# Interface mutations in a nanobody designed against a DUF4258 protein

The target is a DUF4258 domain-containing protein from Actinomycetes, and the sequence used here may represent one domain of it.

Target sequence: MADDAYNFTDQTYEYLAKAGMAPLAVTDVLHGSPTVRRHIGSSLQIAGQDRTGVWLVVALVEGANDDEYTVTGARYLDDSELEIITRLIGKEER

Starting nanobody (VHH) sequence: EVQLVESGGGLVQAGGSLRLSCVASGIDVSGSLLAWYRQPPGNERDWVATIYKGTINYADSVKGRFTVSRDNAKNTLYLQMNSLEPEDTATYYCWDFFSNIWGQGTLVTVSS

Co-folded model of the target and the binder:
């Protein structure tokens, strides 16, 4: 039930613009479901869909507080990643 | 930096068994979405199995014959292959979803 805070810095916006990715798509992933997640130390990675159903991975790092994250990047899934996420989500939802 | 190293491949007769290992560094196998793929000679890479937390999925062609497991203390993913068939001949790769990093592969040859 803890609410996470997601920070977008100037560097975040610059990275997303270079990647051709709308910040809204990243926001959709951060607040949507289903998602697949991995924590390693201060790094968090989330795979999810934007509102049009396009899959992407959002990369985050922990900020000053444990529930505070800064968005450091995002990327779209390739064919292999899409295949796996589809198989995984389809099995879990039945 | 993420690194995956497969081992355990070799030559085996049909009906035999092999256990492949994938030693990981830079990630924890217990919290990662990992997969086994294989590439038969002259063919495209095919999905074999996926593990994510408590969920393991298998390709239909290997169900009942192959088993995925992991040893968190050794940070290692395993593929136990039983009742091997010549059609299982391939280079086997482990793959980490979030880093999109592949191992170098280990060759399995099943002779009839």
């Amino acid at each position: 039930m803890a609410d996470d805070a997601y920070n977008f810095t100037d560097q975040t916006y610059e990275y997303l613009a270079k990647a051709g990715m709308a910040p809204l798509a990243v926001t959709d992933v951060l607040h949507g479901s289903p998602t697949v997640r991995r924590h390693i130390g201060s790094s968090l990675q989330i795979a999810g869909q934007d509102r049009t159903g396009v899959w992407l991975v959002v990369a985050l790092v922990e900020g000053a507080n444990d529930d505070e994250y800064t968005v450091t990047g995002a990327r779209y899934l390739d064919d292999s990643e899409l295949e796996i996420i589809t198989r995984l989500i389809g099995k879990e939802e039945r | 930096e993420v690194q995956l190293v497969e081992s355990g491949g070799g030559l085996v007769q049909a009906g035999g068994s092999l256990r492949l290992s994938c030693v990981a560094s830079g990630i924890d196998v217990s919290g990662s979405l990992l997969a086994w793929y294989r590439q038969p000679p002259g063919n495209e890479r095919d999905w074999v199995a996926t593990i994510y937390k408590g969920t393991i999925n298998y390709a239909d062609s290997v169900k009942g014959r192959f088993t995925v497991s992991r040893d968190n203390a050794k940070n290692t993913l395993y593929l136990q292959m039983n009742s091997l068939e010549p059609e299982d001949t391939a280079t086997y790769y482990c793959w980490d979803f979030f880093s999109n990093i592949w191992g170098q592969g280990t060759l399995v040859t099943v002779s009839s």

The site spans strands and a neighbouring helical segment of the target. The strands present hydrophobic V36, I40, A47 and V57 alongside R37 and R38. From R75, a loop carrying L77 and D78 leads into the helix, where hydrophobic I84, I85 and L88 lie among acidic E81 and basic R87 and K91. Residues are numbered sequentially along each chain rather than by an antibody scheme.

All structures and changes in binding described here are computed, with none measured experimentally. A script chooses the mutations, and each trial is compared with the baseline, the best design up to that point.

## 1. F98→Y

With F98→Y in the binder's CDR3, predicted binding is much weaker than for the starting design. The phenylalanine nestles among target V36, R37, R38, Q45, I46, A47 and V57, and makes a backbone hydrogen bond to R75. The tyrosine variant cannot be placed reliably on the target. A plausible inference is that this enclosed site has neither room nor a polar partner for the added hydroxyl. F98 is retained.

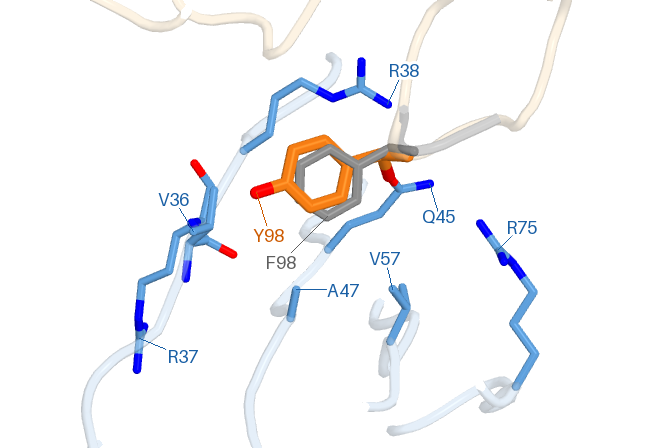
Binder F98→Y, with the old side chain in gray, the new one in orange and target residues, including V36, R38, A47 and V57, in blue. These views use one predicted model apiece and draw its polar contacts as dashes; the text counts only contacts that most of the models share.

## 2. F98→I

Isoleucine at the same position, F98→I, is predicted to be strongly deleterious. No dependable bound arrangement emerges to compare with the contacts of F98 across the target strands. Isoleucine is hydrophobic but shorter and branched, so hydrophobicity alone seems insufficient. Taken with the tyrosine result, this suggests a preference for a flat, nonpolar ring. The baseline is unchanged.

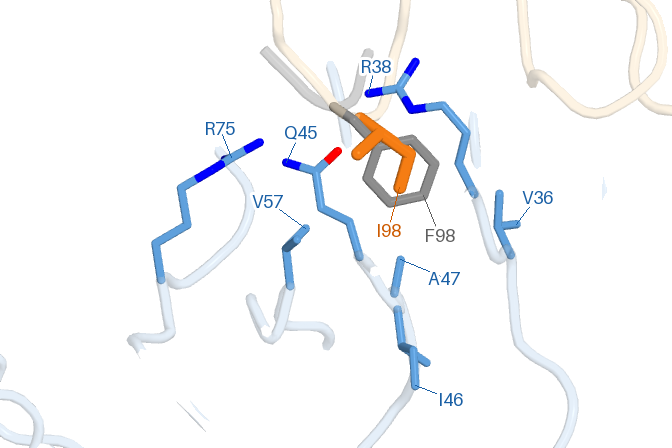
Binder F98→I among target V36, R38, Q45, A47 and V57.

## 3. N100→H

The CDR3 mutation N100→H is predicted to be neutral. Asparagine hydrogen-bonds to target D78 and rests against E81, whereas histidine stays against E81 and directs its hydrogen bond there instead. Elsewhere, binder L33 gains contact with target V36, and binder F98 loses its backbone hydrogen bond to target R75. These gains and losses appear to balance, and the mutation is not carried forward.

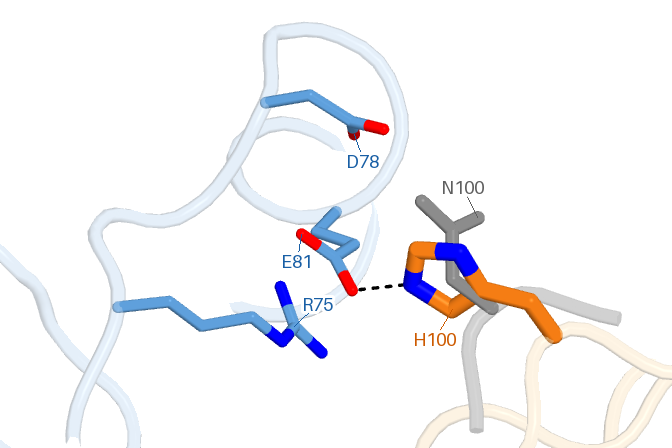
Binder N100→H beside target R75, D78 and E81.

## 4. G31→D and N57→F

Together, G31→D in CDR1 and N57→F in CDR2 leave computed binding about level. Glycine only grazes target R37 and R38, while aspartate lies against R38 and hydrogen-bonds to the backbone of H39. At binder position 57, phenylalanine preserves the asparagine's contact with target K91 and also reaches L88. The added contacts bring no evident net benefit, and the separate effects of the mutations are unknown. Neither is kept.

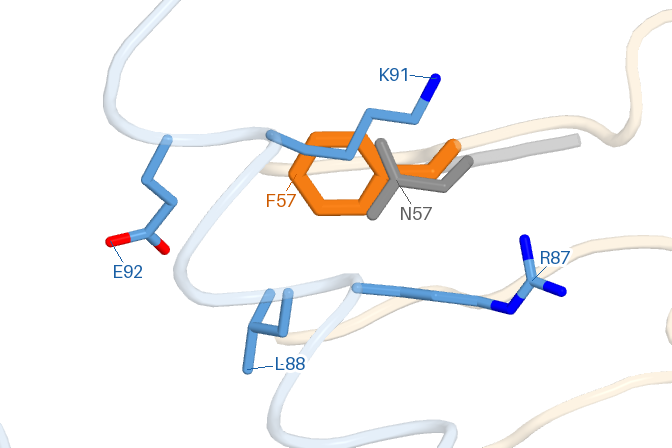
Binder N57→F with target R87, L88, K91 and E92.

## 5. D28→T

Predicted binding is stronger with D28→T in CDR1. The aspartate has no persistent contact with the target, and threonine merely brushes target I40, so direct contacts explain little. Removing a negative charge near a hydrophobic residue may help, or the loop may settle differently. The D28→T design becomes the baseline.

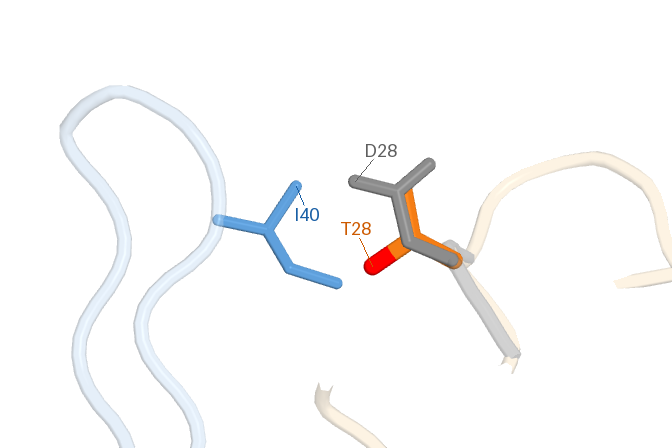
Binder D28→T near target I40.

## 6. F97→Y

The F97→Y variant, altered in CDR3, scores far below the baseline. Phenylalanine sits between strand and helix, against target A47, L77, E81 and I85. Tyrosine keeps L77, E81 and I85 but exchanges A47 for I84. The hydroxyl probably suits this largely nonpolar recess poorly and shifts the ring toward the helix. F97 stays.

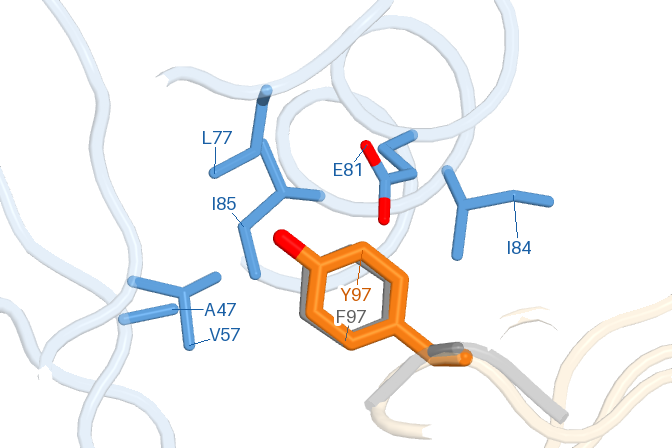
Binder F97→Y among target A47, L77, E81, I84 and I85.

## 7. W95→D

Computed binding goes down sharply with W95→D in CDR3. The broad tryptophan ring covers target E81 and I84, whereas aspartate scarcely reaches I84. Binder F97 picks up contact with I84, but binder W47 loses it, binder F98 parts from target I46, and binder N100 loses its hydrogen bond to target D78. Likely causes are the loss of nonpolar surface and the arrival of a negative charge near E81. The mutation is discarded.

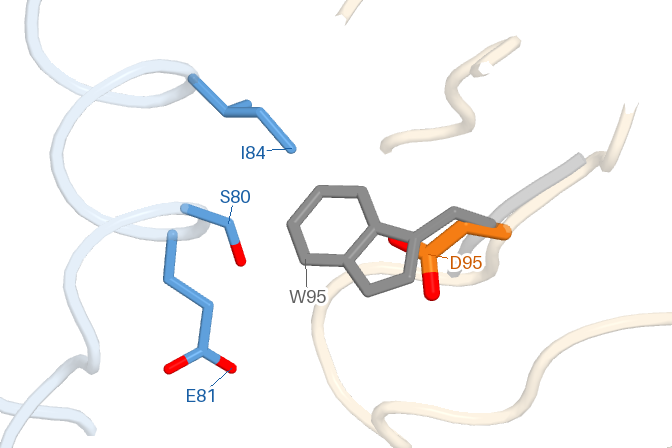
Binder W95→D with target S80, E81 and I84.

## 8. N57→D

In CDR2, N57→D is predicted to be beneficial. Asparagine already lies against target K91, and the similarly sized aspartate preserves that contact while adding a salt bridge. Nearby binder T55 also comes into contact with K91. Charge complementarity is the likely explanation, consistent with the lack of gain from the earlier pair that placed uncharged phenylalanine here. The baseline now carries D28→T and N57→D.

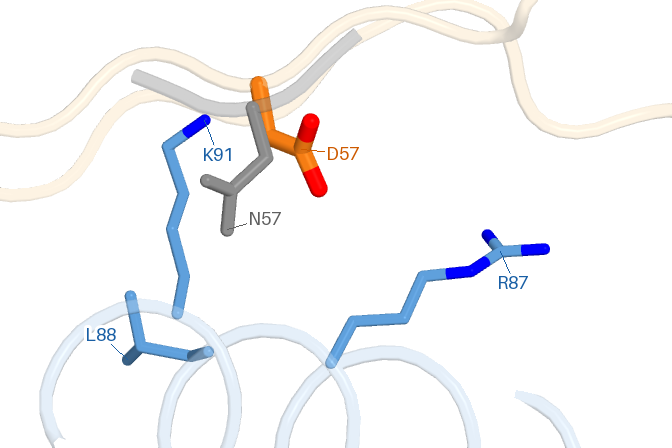
Binder N57→D beside target R87, L88 and K91.

## 9. Y52→V

The CDR2 mutation Y52→V is predicted to be highly damaging. Tyrosine spans both parts of the site, contacting target V36 and L88 and hydrogen-bonding to the backbone of R37. Valine makes only glancing contact with L88, and binder T55 loses its contacts with target L88 and K91. New interactions appear along the helix, including a hydrogen bond from binder Y37 to target E83, but do not compensate. Valine seems too short to bridge strand and helix, and Y52 is retained.

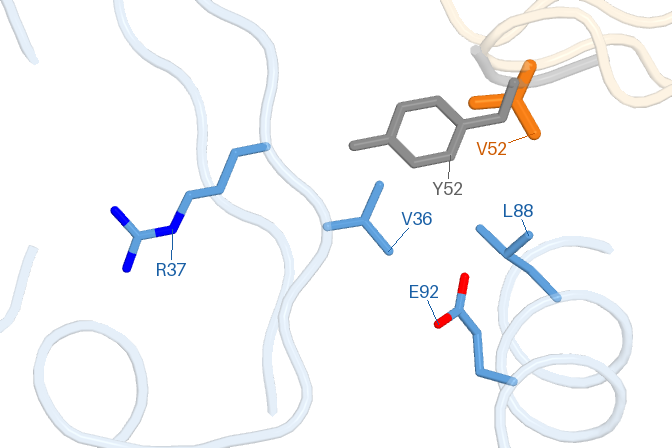
Binder Y52→V with target V36, R37, L88 and E92.

## 10. F97→R

Predicted binding is far weaker with F97→R. In the baseline, F97 contacts target A47, L77, E81 and I85 and makes a backbone hydrogen bond to R75. The arginine variant yields no trustworthy model of the complex. Although target E81 offers an opposite charge, burying a long, charged side chain among hydrophobic residues is presumably too costly. As with tyrosine, the more polar replacement is set aside.

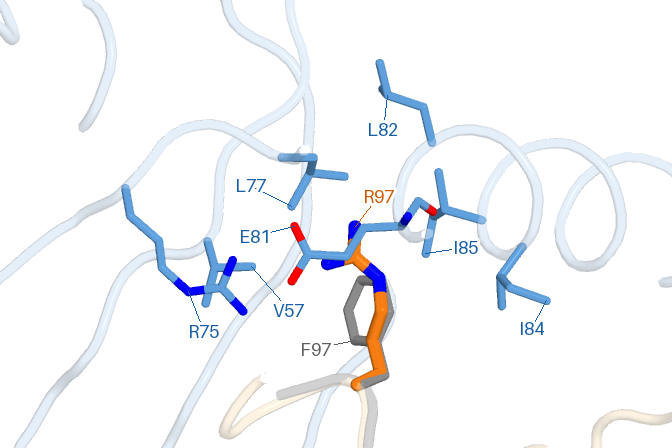
Binder F97→R, overlaid on the earlier design's pose, with target V57, L77, E81, I84 and I85.

## 11. Y52→L and S99→W

Combining Y52→L in CDR2 with S99→W in CDR3 sends computed binding steeply down. In the baseline, Y52 engages target V36, L88 and the R37 backbone, while S99 only skims target R38. The variant's placement is too uncertain to assign new contacts. Leucine cannot supply a side-chain hydrogen bond and tryptophan may crowd the interface, but neither can be singled out as the cause. Both are dropped.

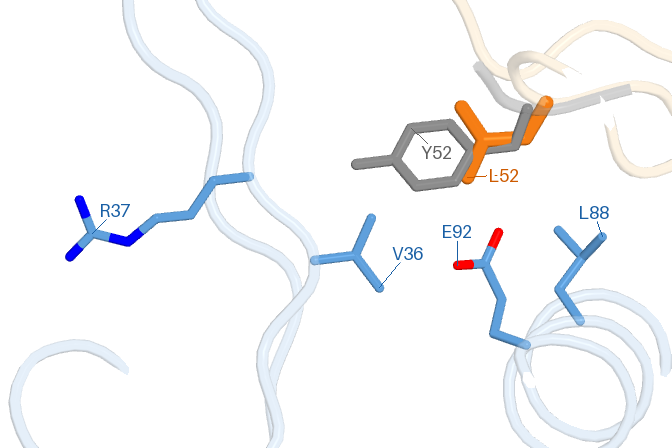
Binder Y52→L near target V36, R37, L88 and E92.

## 12. K53→V

K53→V in CDR2 is predicted to be tolerated, with essentially no change in binding. Lysine has only marginal contact with target R37, and valine has no sustained contact at all. The position appears peripheral, since even removing a positive charge near an arginine brings no clear gain. The baseline keeps K53.

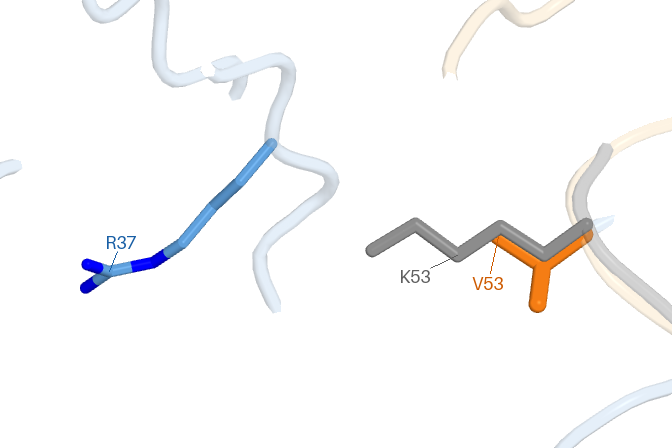
Binder K53→V near target R37.

## 13. G31→I and D96→M

The design with G31→I in CDR1 and D96→M in CDR3 scores far below the baseline. Before mutation, G31 lightly touches target R37 and R38, and D96 forms a salt bridge with R38. Afterward, no convincing binding geometry is found. Losing the salt bridge is a reasonable explanation, but a bulky residue in place of glycine could also distort CDR1, and the trial does not separate these effects. Neither mutation is adopted.

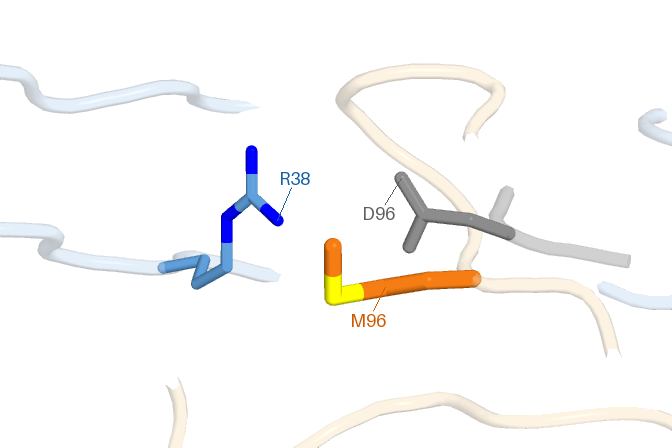
Binder D96→M beside target R38.

## 14. T28→Y

Computed binding holds roughly steady with T28→Y. Like threonine, tyrosine makes only faint contact with target I40, and a new backbone hydrogen bond between binder I56 and target K91 brings no clear benefit. Since such different uncharged side chains perform alike, the earlier gain at this position may owe more to removing aspartate than to adding threonine. T28 remains in the baseline.

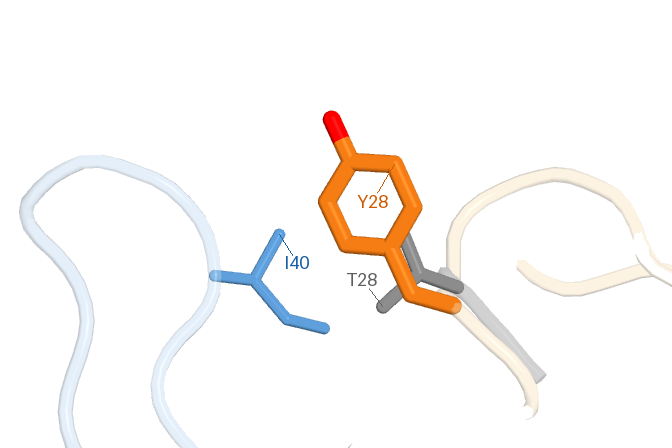
Binder T28→Y near target I40.

## 15. W95→D

Applied to a baseline that now includes N57→D, W95→D is again predicted to be strongly deleterious. The tryptophan's contacts with target E81 and I84 vanish, and aspartate makes no lasting replacement. Binder F97 loses target A47, and binder N100 loses its hydrogen bond to target D78. Binder D57 and Y58 gain contacts with target R87, which also comes near the like-charged binder K63. Interactions at that end of the helix apparently cannot substitute for the ring, and W95 stays.

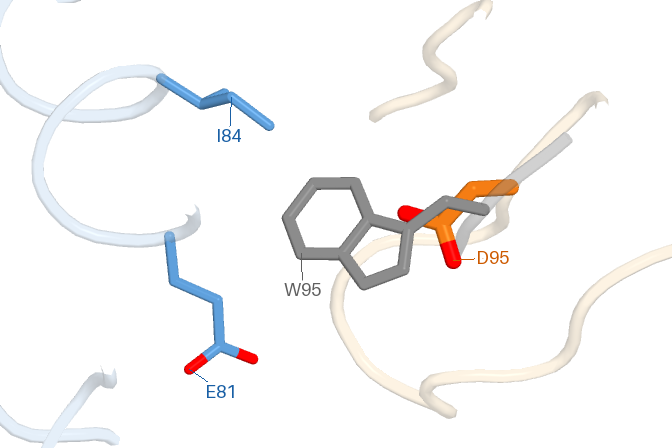
Binder W95→D with target E81 and I84.

## 16. I56→T and N100→R

The pairing of I56→T in CDR2 with N100→R in CDR3 is predicted to be advantageous. Binder position 56 only grazes target K91 before and after. At binder position 100, a hydrogen bond to target D78 gives way to salt bridges with D78 and E81, although the arginine also lies against positively charged target R75. Elsewhere, target R87 gains a backbone hydrogen bond with binder Y58 and approaches binder K63.

The salt bridges are the most plausible source of the gain, and the mostly uncharged histidine tried earlier formed none. However, N100→R is not tested alone, so the credit belongs to the pair. Both mutations enter the baseline.

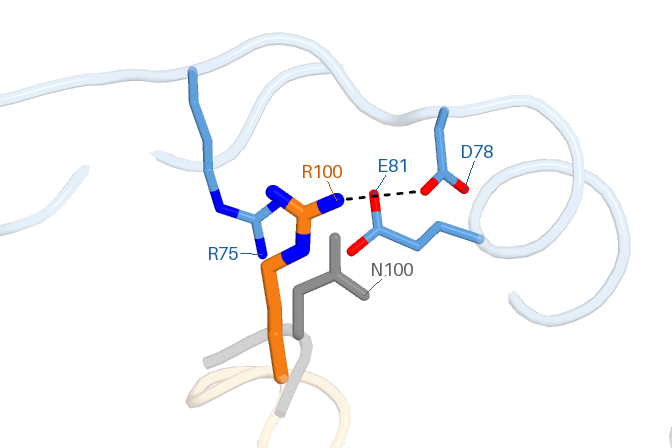
Binder N100→R with target R75, D78 and E81.

## 17. S32→Y

With S32→Y in CDR1, predicted binding is much weaker. Serine hydrogen-bonds to target R38, whereas tyrosine finds no stable contact with the target. An added contact between binder L33 and target V36 does not offset the loss. The ring probably carries its hydroxyl too far out to reproduce the serine's geometry. S32 is retained.

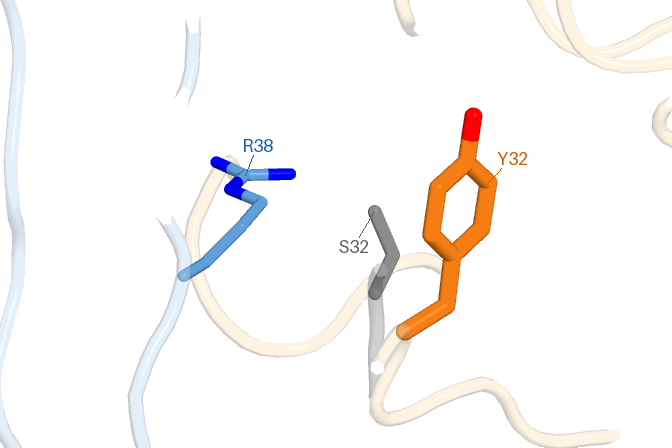
Binder S32→Y beside target R38.

## 18. S32→N

Asparagine at the same position, S32→N, is predicted to be severely damaging. It rests against target R38 but does not preserve the serine's hydrogen bond. Both replacements are larger than serine and both lose this bond, suggesting that the position needs a small, precisely placed polar group. The baseline is unchanged.

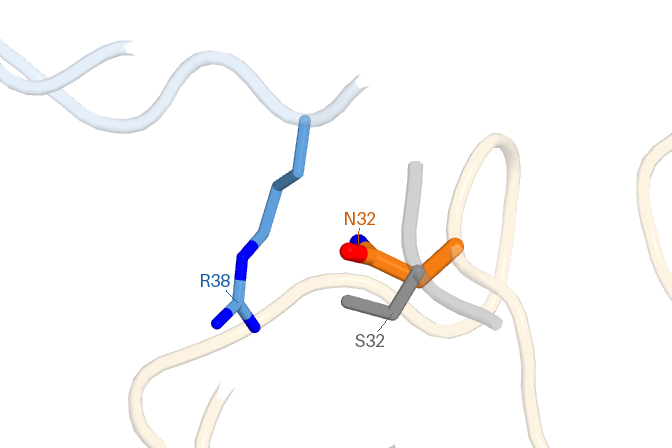
Binder S32→N beside target R38.

## The final design and the target's preferences

The best design is that of trial 16, which carries D28→T, I56→T, N57→D and N100→R. Its predicted binding is much stronger than that of the starting nanobody, and its interface is modelled with confidence.

Final nanobody sequence: EVQLVESGGGLVQAGGSLRLSCVASGITVSGSLLAWYRQPPGNERDWVATIYKGTTDYADSVKGRFTVSRDNAKNTLYLQMNSLEPEDTATYYCWDFFSRIWGQGTLVTVSS

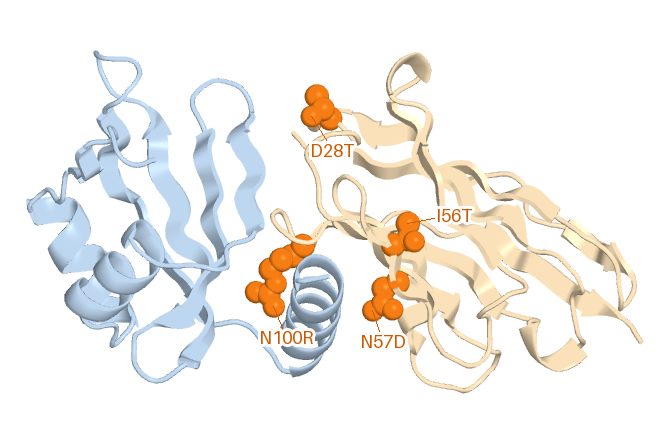
The final complex, with the target in pale blue, the binder in pale orange and side chains that differ from the start as orange spheres.

The predictions favor an aromatic core on the binder. F98 fits against the target strands, F97 lies by target L77 and I85, W95 covers target E81 and I84, and Y52 bridges target V36 and L88 while bonding to the R37 backbone. At binder positions 97 and 98, phenylalanine is preferred even to tyrosine. Beside this core, target R38 takes a hydrogen bond from the small binder S32 and a salt bridge from binder D96, although the latter is probed only in a double mutation.

Around the core, the predictions favor complementary charge: aspartate at binder position 57, facing target R87 and K91, and probably arginine at binder position 100, facing target D78 and E81. An uncharged residue is preferred at binder position 28, while position 53 accepts lysine or valine. The changes to avoid are shrinking the core aromatics, adding hydroxyls or charges within the hydrophobic contacts, and enlarging binder S32.